# A nanobody against bacterial 7,8-dihydroneopterin aldolase

The starting design was a 118-residue nanobody seated against a largely helical patch of bacterial 7,8-dihydroneopterin aldolase, an enzyme of folate biosynthesis. All structures and binding outcomes here were computed, not measured.

Target sequence: MEDYIDIKNIEVSCIVGINPEEKIKKQPLIINLTLYVSFLNVSDTDNVEDTVDYSSIASDIKDFVSKSKFNLIEALAAKIAKNILTNEKIKKAKVEVIKPLASSTSENISVVVTRENF

Starting nanobody: EVQLLESGGGEVQPGGSLRLSCAASGFTIWEFGMHWYRQAPGKQREWVSTISVFNLIRYAESVKGRFTISRDNAKNTLYLQMSSLRAEDTAVYYCARDDDDRPGGLVWGQGTLVTVKP

In silico complex, binder last:
Amino acid sequence: MEDYIDIKNIEVSCIVGINPEEKIKKQPLIINLTLYVSFLNVSDTDNVEDTVDYSSIASDIKDFVSKSKFNLIEALAAKIAKNILTNEKIKKAKVEVIKPLASSTSENISVVVTRENF
Amino acid sequence: EVQLLESGGGEVQPGGSLRLSCAASGFTIWEFGMHWYRQAPGKQREWVSTISVFNLIRYAESVKGRFTISRDNAKNTLYLQMSSLRAEDTAVYYCARDDDDRPGGLVWGQGTLVTVKP
């Protein structure tokens, strides 16, 4: 399947990381998603029930992440990907989580997780 | 300690309805993907339904249109509303939570028996 939706620059702050200072101060994250879905049904019907509600997905991710306290951003990315794939229209999900390095004002680390339904 | 306690099982006539409950303790239900499984006598345990942390819902084909998964976050409780019940729906029904510490792993409840009379 080659059709996909990109949802980019989901900005959210949360507690994340293993260092003591990271457990008391929220850090900004940027989340990028690529959701592999088919557009064939939508092109035939123009029906909202035939597509993925990507604005609701982005909103729900922000809400979940803002309340989360993961030690590792790869665990956060994996949790997001697994839970996105519950929607049966989504065949594969690529999740990128970008976090600033604790000792840097300009450097980031990013993790990319790809998961798919079989 | 994490516990899942199912209730609401019983005997019902074909075409009838039951509502199963799964009371969760030791964790917050909206932070995990939650599932229903069932196991008929002499058969393998099979997946029934999932509700993700993003409120994305999926059903096994055999129960689509007849079963509804939901949760009440205030009561920390997962539900399965079953309607149009058939003899083949007779099984022990299990509540399950994602186990974030084990990929693909689940934390199980004790089960509640549903019997649909022939």
């Amino acid at each position: 399947m080659e059709d996909y939706i990109d949802i980019k620059n989901i900005e959210v702050s949360c507690i994340v990381g293993i260092n003591p200072e990271e457990k008391i101060k929220k850090q900004p994250l940027i989340i990028n998603l690529t959701l592999y879905v088919s557009f064939l049904n939508v092109s035939d019907t123009d029906n909202v029930e035939d597509t993925v509600d990507y604005s609701s997905i982005a909103s729900d991710i922000k809400d979940f992440v803002s309340k989360s306290k993961f030690n590792l951003i790869e665990a956060l990315a994996a949790k997001i990907a697994k839970n996105i794939l519950t929607n049966e229209k989504i065949k594969k999900a690529k999740v990128e989580v970008i976090k600033p390095l604790a000792s840097s004002t300009s450097e980031n680390i990013s993790v990319v997780v790809t998961r798919e339904n079989f | 300690e994490v516990q899942l306690l199912e209730s609401g099982g019983g005997e019902v006539q074909p075409g009838g309805s039951l509502r199963l409950s799964c009371a969760a303790s030791g964790f917050t239900i909206w932070e995990f993907g939650m599932h229903w499984y069932r196991q008929a006598p002499g058969k393998q345990r099979e997946w029934v339904s999932t509700i993700s942390v993003f409120n994305l819902i999926r059903y096994a084909e055999s129960v689509k249109g007849r079963f509804t998964i939901s949760r009440d976050n205030a009561k920390n409780t997962l539900y399965l509303q079953m309607s149009s019940l058939r003899a083949e729906d007779t099984a022990v029904y299990y509540c399950a939570r994602d186990d974030d510490d084990r990929p693909g792993g689940l934390v199980w409840g004790q089960g509640t028996l549903v019997t649909v009379k022939p």

Residues are numbered sequentially along each chain, not by an antibody scheme.

Of the three binding loops, CDR2 made most of the contacts. Its F54 lay among target D60, I61, F64, I80, N83 and I84, with V53 alongside. Binder S52 and V53 hydrogen-bonded to target N83, while T50, L56 and R58 gathered around target T86. In CDR1, the E31 backbone hydrogen-bonded to target K79. CDR3 residues D98 and D100 formed salt bridges with target K82 and K79, respectively, and framework K64 paired with target E88.

## 1. W30F/G33M/S52N

W30F/G33M/S52N, compared with the starting design, was predicted to enhance affinity. Where glycine had only grazed target N83, M33 laid a side chain against K82 and N83. Binder N52 kept serine's hydrogen bond to the target N83 backbone and added one to T86. Position 30 made no lasting contact in either form. The additions plausibly outweighed some packing lost elsewhere in CDR2, and all three substitutions were carried forward.

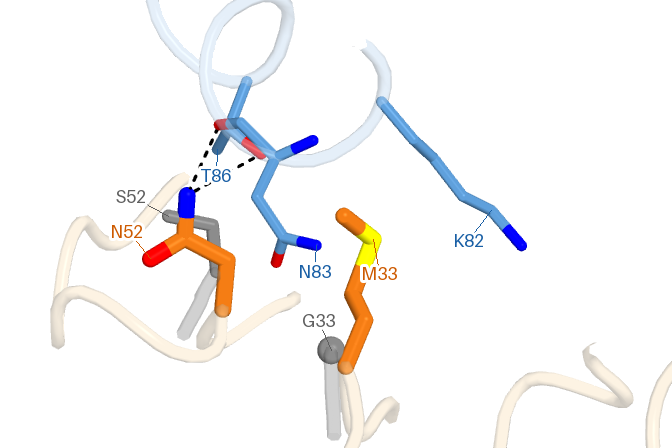
S52N and G33M beside target K82, N83 and T86, with old side chains gray, new ones orange and target residues blue. The close-ups each come from a single predicted structure, whose polar contacts are dashed; the description keeps to bonds found in a majority of the models.

## 2. F54V/D100S

Modeling suggested that, upon F54V/D100S, the binder lost much of its affinity. No reliable placement emerged. Valine probably could not cover the hydrophobic surface around target I61, F64 and I84, and serine lacked the charge that had paired with target K79 and K82.

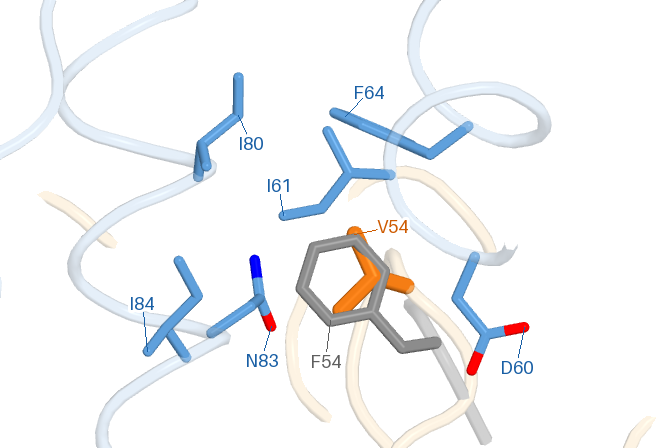
F54V with target I61, F64 and I84.

## 3. F32E/F54M/R58F

F32E/F54M/R58F probably left the nanobody binding far less tightly. Although E32 gained a salt bridge to target K79, M54 missed target F64, and F58 gave up arginine's salt bridge to target E88. The binder's E31 also lost its hydrogen bond. The new ion pair apparently could not repay these losses.

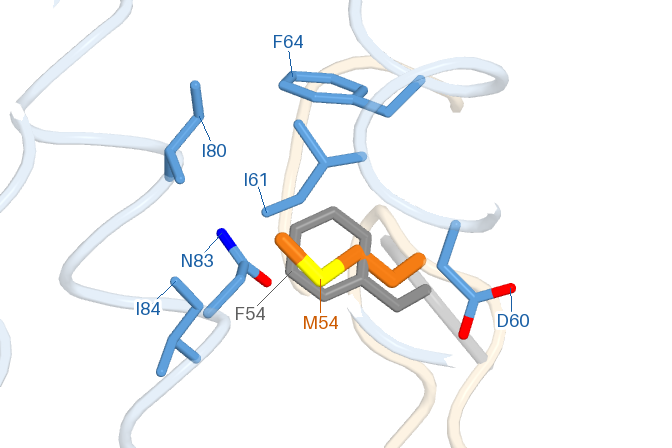
F54M with target D60, I61, F64 and I84.

## 4. V53F/D98W

The V53F/D98W variant was expected to bind much more weakly than the best design so far. Its position on the target was uncertain. Phenylalanine may have crowded the space valine occupied against target F64 and N83, while tryptophan could not form aspartate's salt bridge to target K82.

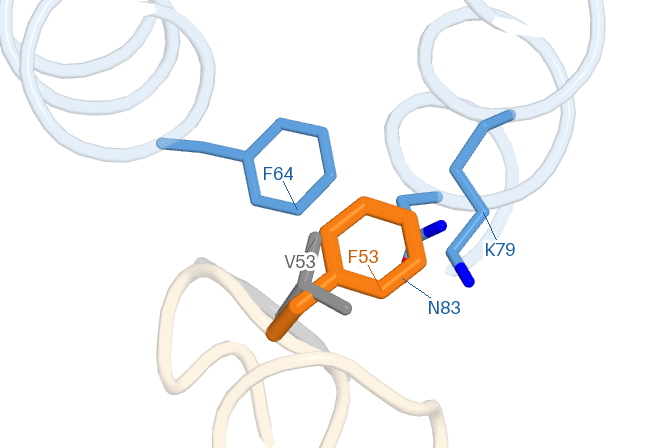
V53F laid onto the earlier design's pose, near target F64, K79 and N83.

## 5. N52D/F54L/D98E

N52D/F54L/D98E was predicted to reduce affinity sharply, and gave no dependable complex. The substitutions looked conservative, but they placed a charge where asparagine had hydrogen-bonded to target N83 and T86, removed an aromatic ring, and lengthened the partner of target K82. Any of these could have contributed.

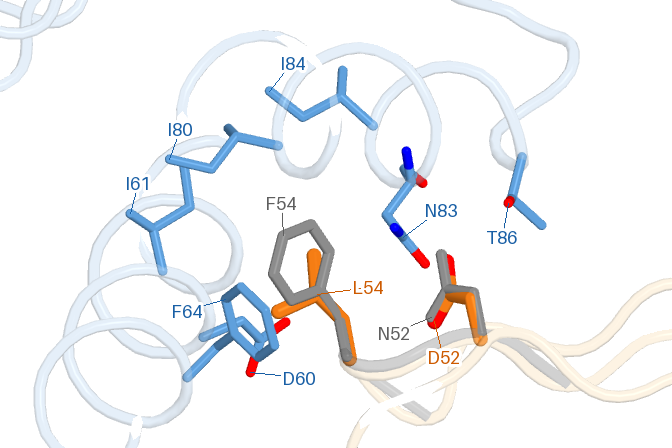
F54L and N52D laid onto the earlier design's pose, near target F64, N83 and T86.

## 6. F54L/D98E

Upon F54L/D98E, modeling suggested, the binder lost affinity relative to the best design so far. L54 reached the same target residues as phenylalanine, and E98 still paired with target K82, but binder D100 lost its own bridge to that lysine. Design 5 differed only by N52D and fared worse, suggesting that a neutral amide suited position 52 better than a carboxylate in this background.

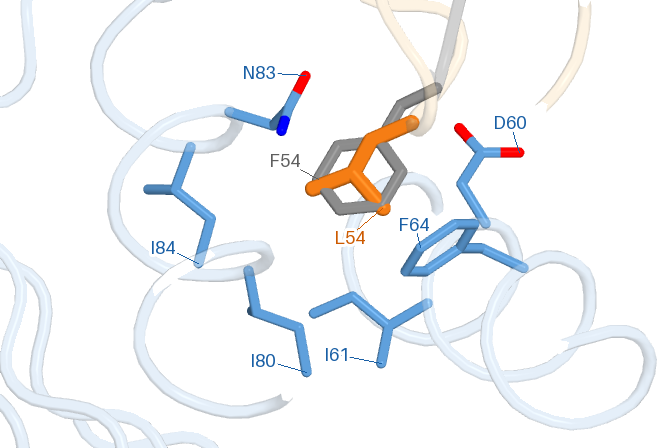
F54L with target I61, F64 and I84.

## 7. F54W/N55G

F54W/N55G probably left the nanobody binding far more tightly. W54 met the same target residues as phenylalanine (D60, I61, F64, N83 and I84) with a broader ring, while position 55 remained without stable contact. Elsewhere, binder W47, T50 and R58 now reached target F118, and R58 hydrogen-bonded to the target L85 backbone. In exchange, N52 lost its bond to target T86, and R58 and D100 lost their bridges to target E88 and K82.

The indole may have filled the hydrophobic patch more completely, with flexible glycine letting the loop adjust. Both substitutions were carried forward into the new best design so far.

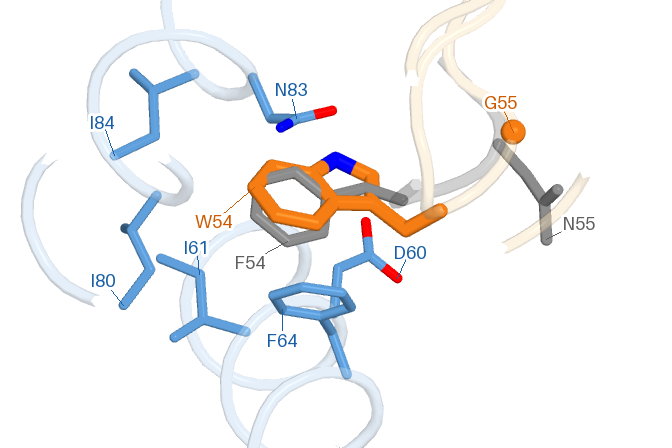
F54W and N55G with target D60, I61, F64, N83 and I84.

## 8. M33S/R58S

The M33S/R58S variant was expected to show much weaker binding than design 7, and could not be placed reliably. Serine was probably too short to replace either methionine against target K82 and N83 or arginine across target L85, T86, E88 and F118.

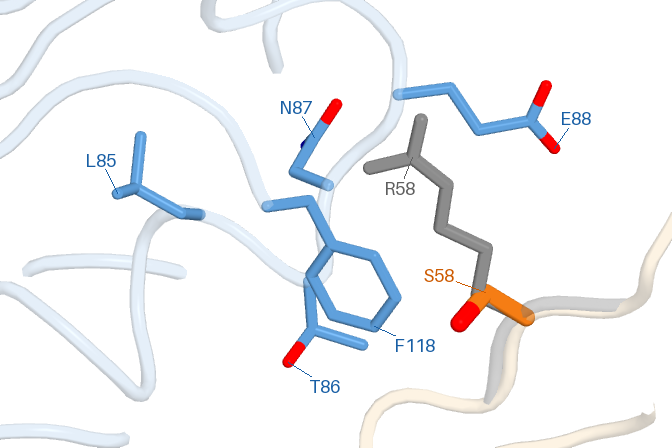
R58S laid onto the earlier design's pose, near target L85, T86, E88 and F118.

## 9. T50F/L56H/D98W

T50F/L56H/D98W, compared with the best design so far, was predicted to reduce affinity greatly. Without a trustworthy structure, the causes could only be inferred: added bulk against target F118, a polar ring where leucine had rested on target T86 and N87, or removal of the charge facing target K82.

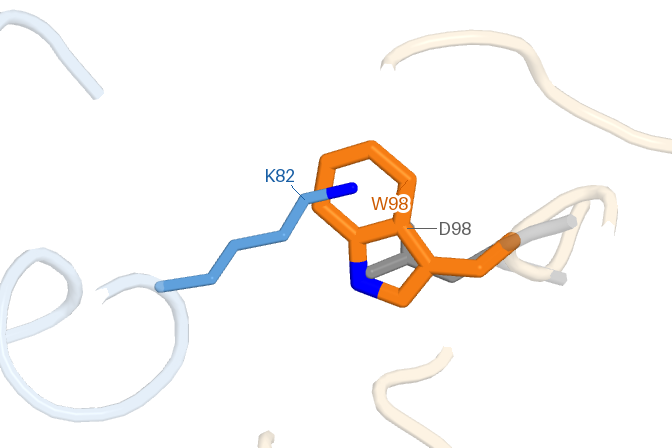
D98W laid onto the earlier design's pose, near target K82.

## 10. N52S/W54F

Modeling suggested that, upon N52S/W54F, the binder lost considerable affinity. Both positions had reverted to their starting residues. S52 lacked the hydrogen bond to the target N83 backbone. F54 kept tryptophan's partners and added target I80, yet binder W47 and T50 left target F118, and R58 released the target L85 backbone. Touching more residues locally did not appear to compensate.

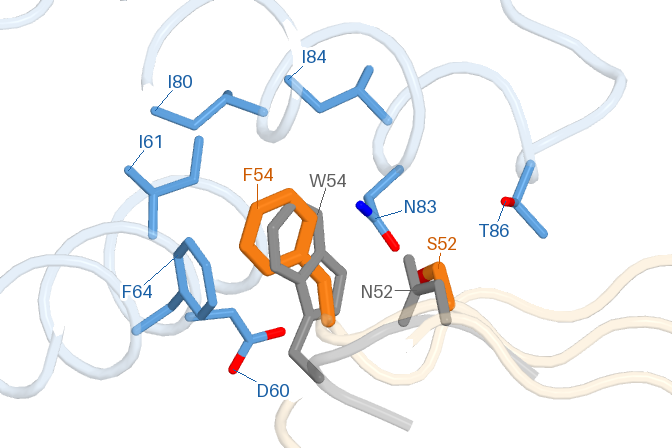
W54F and N52S with target F64, I80, N83 and T86.

## 11. L56M/R58N

L56M/R58N probably left the nanobody binding less tightly. Methionine preserved leucine's packing against target T86 and N87. N58 hydrogen-bonded to the backbone of target T86 instead of L85 and no longer reached E88 or F118. Binder W47 and T50 also lost target F118, suggesting that arginine's length had helped hold this edge together.

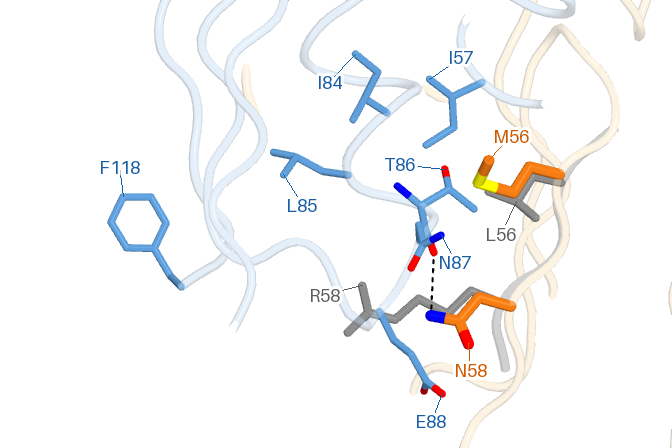
R58N and L56M with target L85, T86, N87, E88 and F118.

## 12. V53I/W54Y/R58I

The V53I/W54Y/R58I variant presumably bound far more weakly than the best design so far. No convincing arrangement was found. Isoleucine added bulk beside target F64, tyrosine brought a hydroxyl to a mostly nonpolar patch, and the I58 side chain could not hydrogen-bond to target L85. Their separate costs remained unknown.

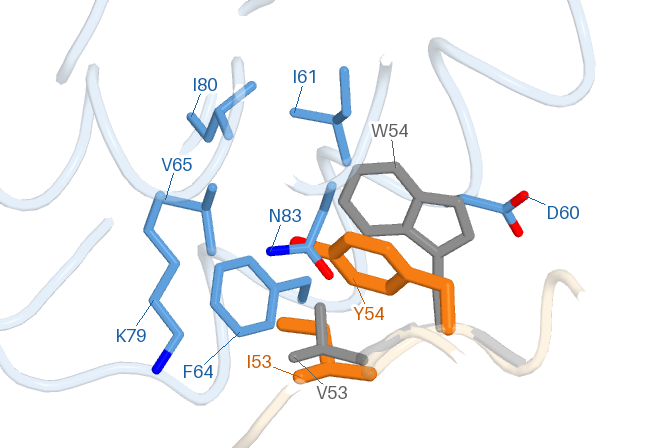
W54Y and V53I laid onto the earlier design's pose, near target I61, F64 and N83.

## 13. W54F/R58S

W54F/R58S was predicted to reduce affinity steeply. F54 still occupied the hydrophobic patch, but S58 merely brushed target T86, forfeiting arginine's backbone bond and broad packing. Binder W47 and T50 parted from target F118. N52 recovered its hydrogen bond to target T86, apparently too small a return.

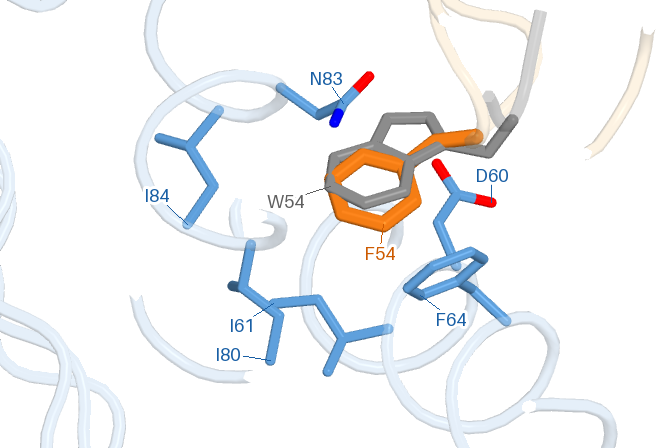
W54F with target I61, F64, I80 and I84.

## 14. I57Q/R58Y/G104W

Modeling suggested that, upon I57Q/R58Y/G104W, the binder lost much of its affinity, with no well-defined binding mode. Binder I57 had scarcely met the target and G104 had made no lasting contact. Removal of the well-connected arginine was thus the simplest explanation, although replacing glycine with tryptophan could also have distorted CDR3.

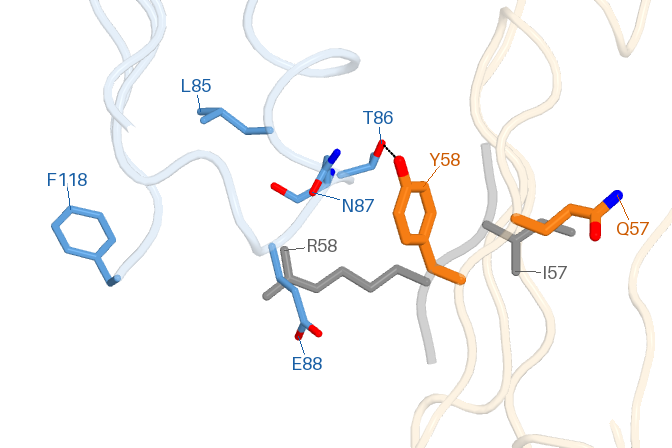
R58Y and I57Q with target L85, T86, E88 and F118.

## 15. N52S/W54F/I57T

N52S/W54F/I57T probably left the nanobody binding less tightly than the best design so far. As in design 10, the hydrogen bonds to the target N83 and L85 backbones disappeared, along with the packing of W47 and T50 against target F118. T57, like isoleucine, only skimmed target T86, so the contacts did not explain why this loss was milder.

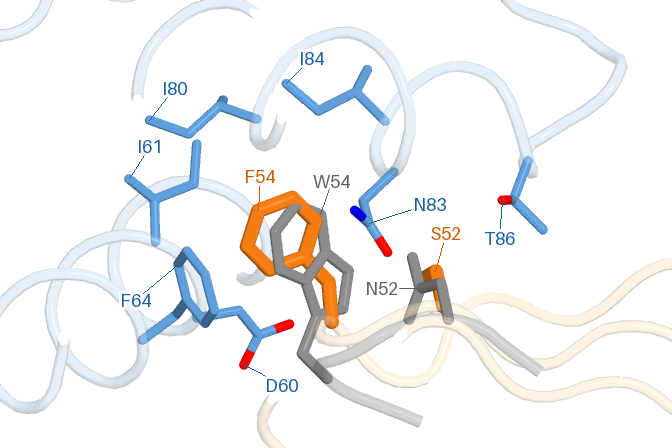
W54F and N52S with target F64, N83, I84 and T86.

## 16. M33V/L56V/R58Y

The M33V/L56V/R58Y variant was expected to show much weaker binding. V33 touched target T86 instead of K82 and N83, and V56 withdrew from target T86 and N87. Y58 rested on those two residues but made no bond to target L85. The packing against target F118 and the bridge from binder K64 to target E88 also vanished, seemingly outweighing polar contacts regained by binder N52 and D100.

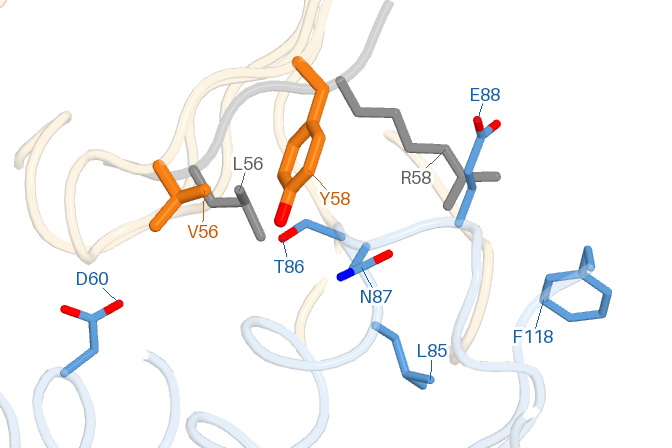
R58Y and L56V with target D60, L85, T86, N87 and F118.

## 17. M33Y/V53T/R58W

M33Y/V53T/R58W was predicted to reduce affinity severely, and its placement stayed unresolved. Bulky rings replaced two flexible side chains that had followed the target surface, while threonine introduced a hydroxyl beside target F64. Poor fit and misplaced polarity were both plausible causes.

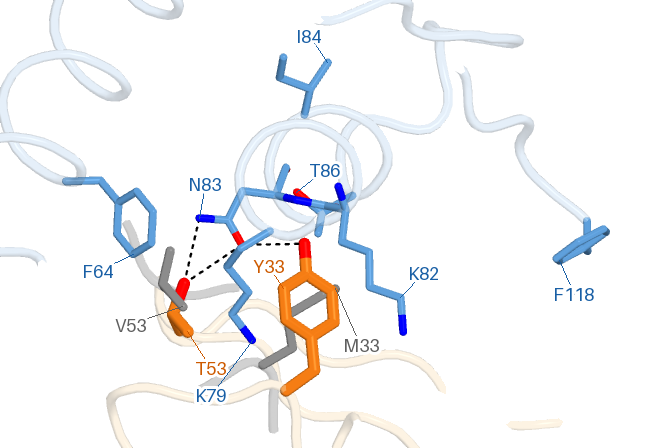
M33Y and V53T with target F64, K82 and N83.

## 18. W54F/I57T

Upon W54F/I57T, modeling suggested, the binder lost affinity. F54 kept tryptophan's neighbors, and T57 made no stable contact. Binder R58 traded its bond to target L85 for a bridge to E88, and W47 and T50 again lost target F118. Every design containing W54F shared that last loss despite retaining G55, suggesting that tryptophan helped set how the whole nanobody sat.

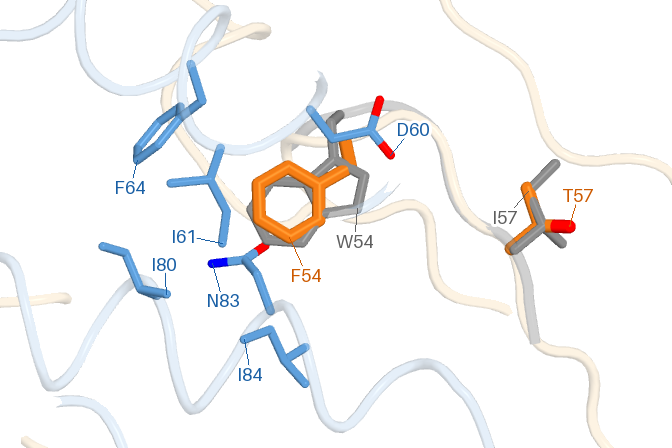
W54F and I57T with target I61, F64 and I84.

## 19. V53T/R58K/D98S

V53T/R58K/D98S probably left the nanobody binding far less tightly. No credible complex emerged. Lysine kept arginine's charge but lacked its flat, hydrogen-bonding guanidinium group, threonine added polarity beside target F64, and serine removed a charged partner of target K82. Each may have played a part.

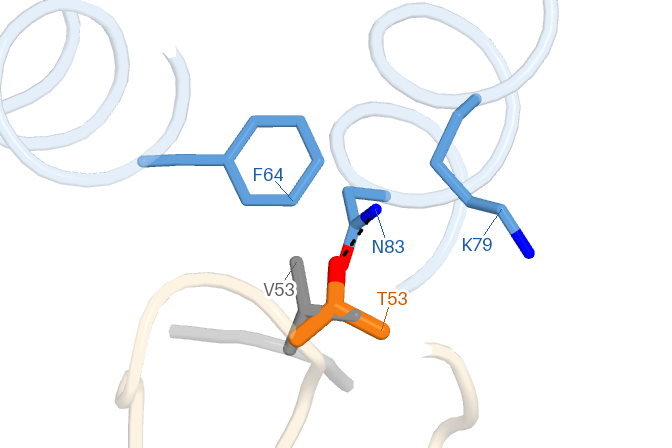
V53T with target F64, K79 and N83.

## What the target wants from a binder

The best design overall was design 7, which carried W30F/G33M/S52N/F54W/N55G. It was predicted to bind far better than the start, through a confidently modeled interface.

Final nanobody: EVQLLESGGGEVQPGGSLRLSCAASGFTIFEFMMHWYRQAPGKQREWVSTINVWGLIRYAESVKGRFTISRDNAKNTLYLQMSSLRAEDTAVYYCARDDDDRPGGLVWGQGTLVTVKP

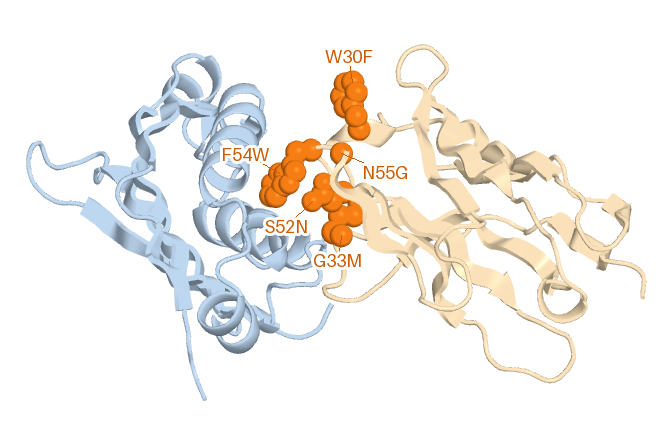
The whole final complex, with the target pale blue, the binder pale orange and side chains that differ from the start as orange spheres.

The predictions favored an interface centered on CDR2. At binder position 54 they preferred tryptophan against target I61, F64 and I84, flanked by a compact hydrophobic valine at 53 and a glycine at 55. A neutral asparagine at 52 served the target N83 backbone, and a long arginine at 58 reached the target L85 backbone while joining W47 and T50 against target F118.

Around this center, the favored design placed flexible nonpolar side chains at 33 and 56 and matched the target's charges: D98 with target K82, D100 with target K79, and K64 with target E88.

The predictions disfavored designs with a smaller residue at 54, a negative charge at 52, a bulkier or more polar residue at 53, or any tested replacement for M33, R58 or D98. Because substitutions came in groups, these preferences were firmer for the combination than for any single position.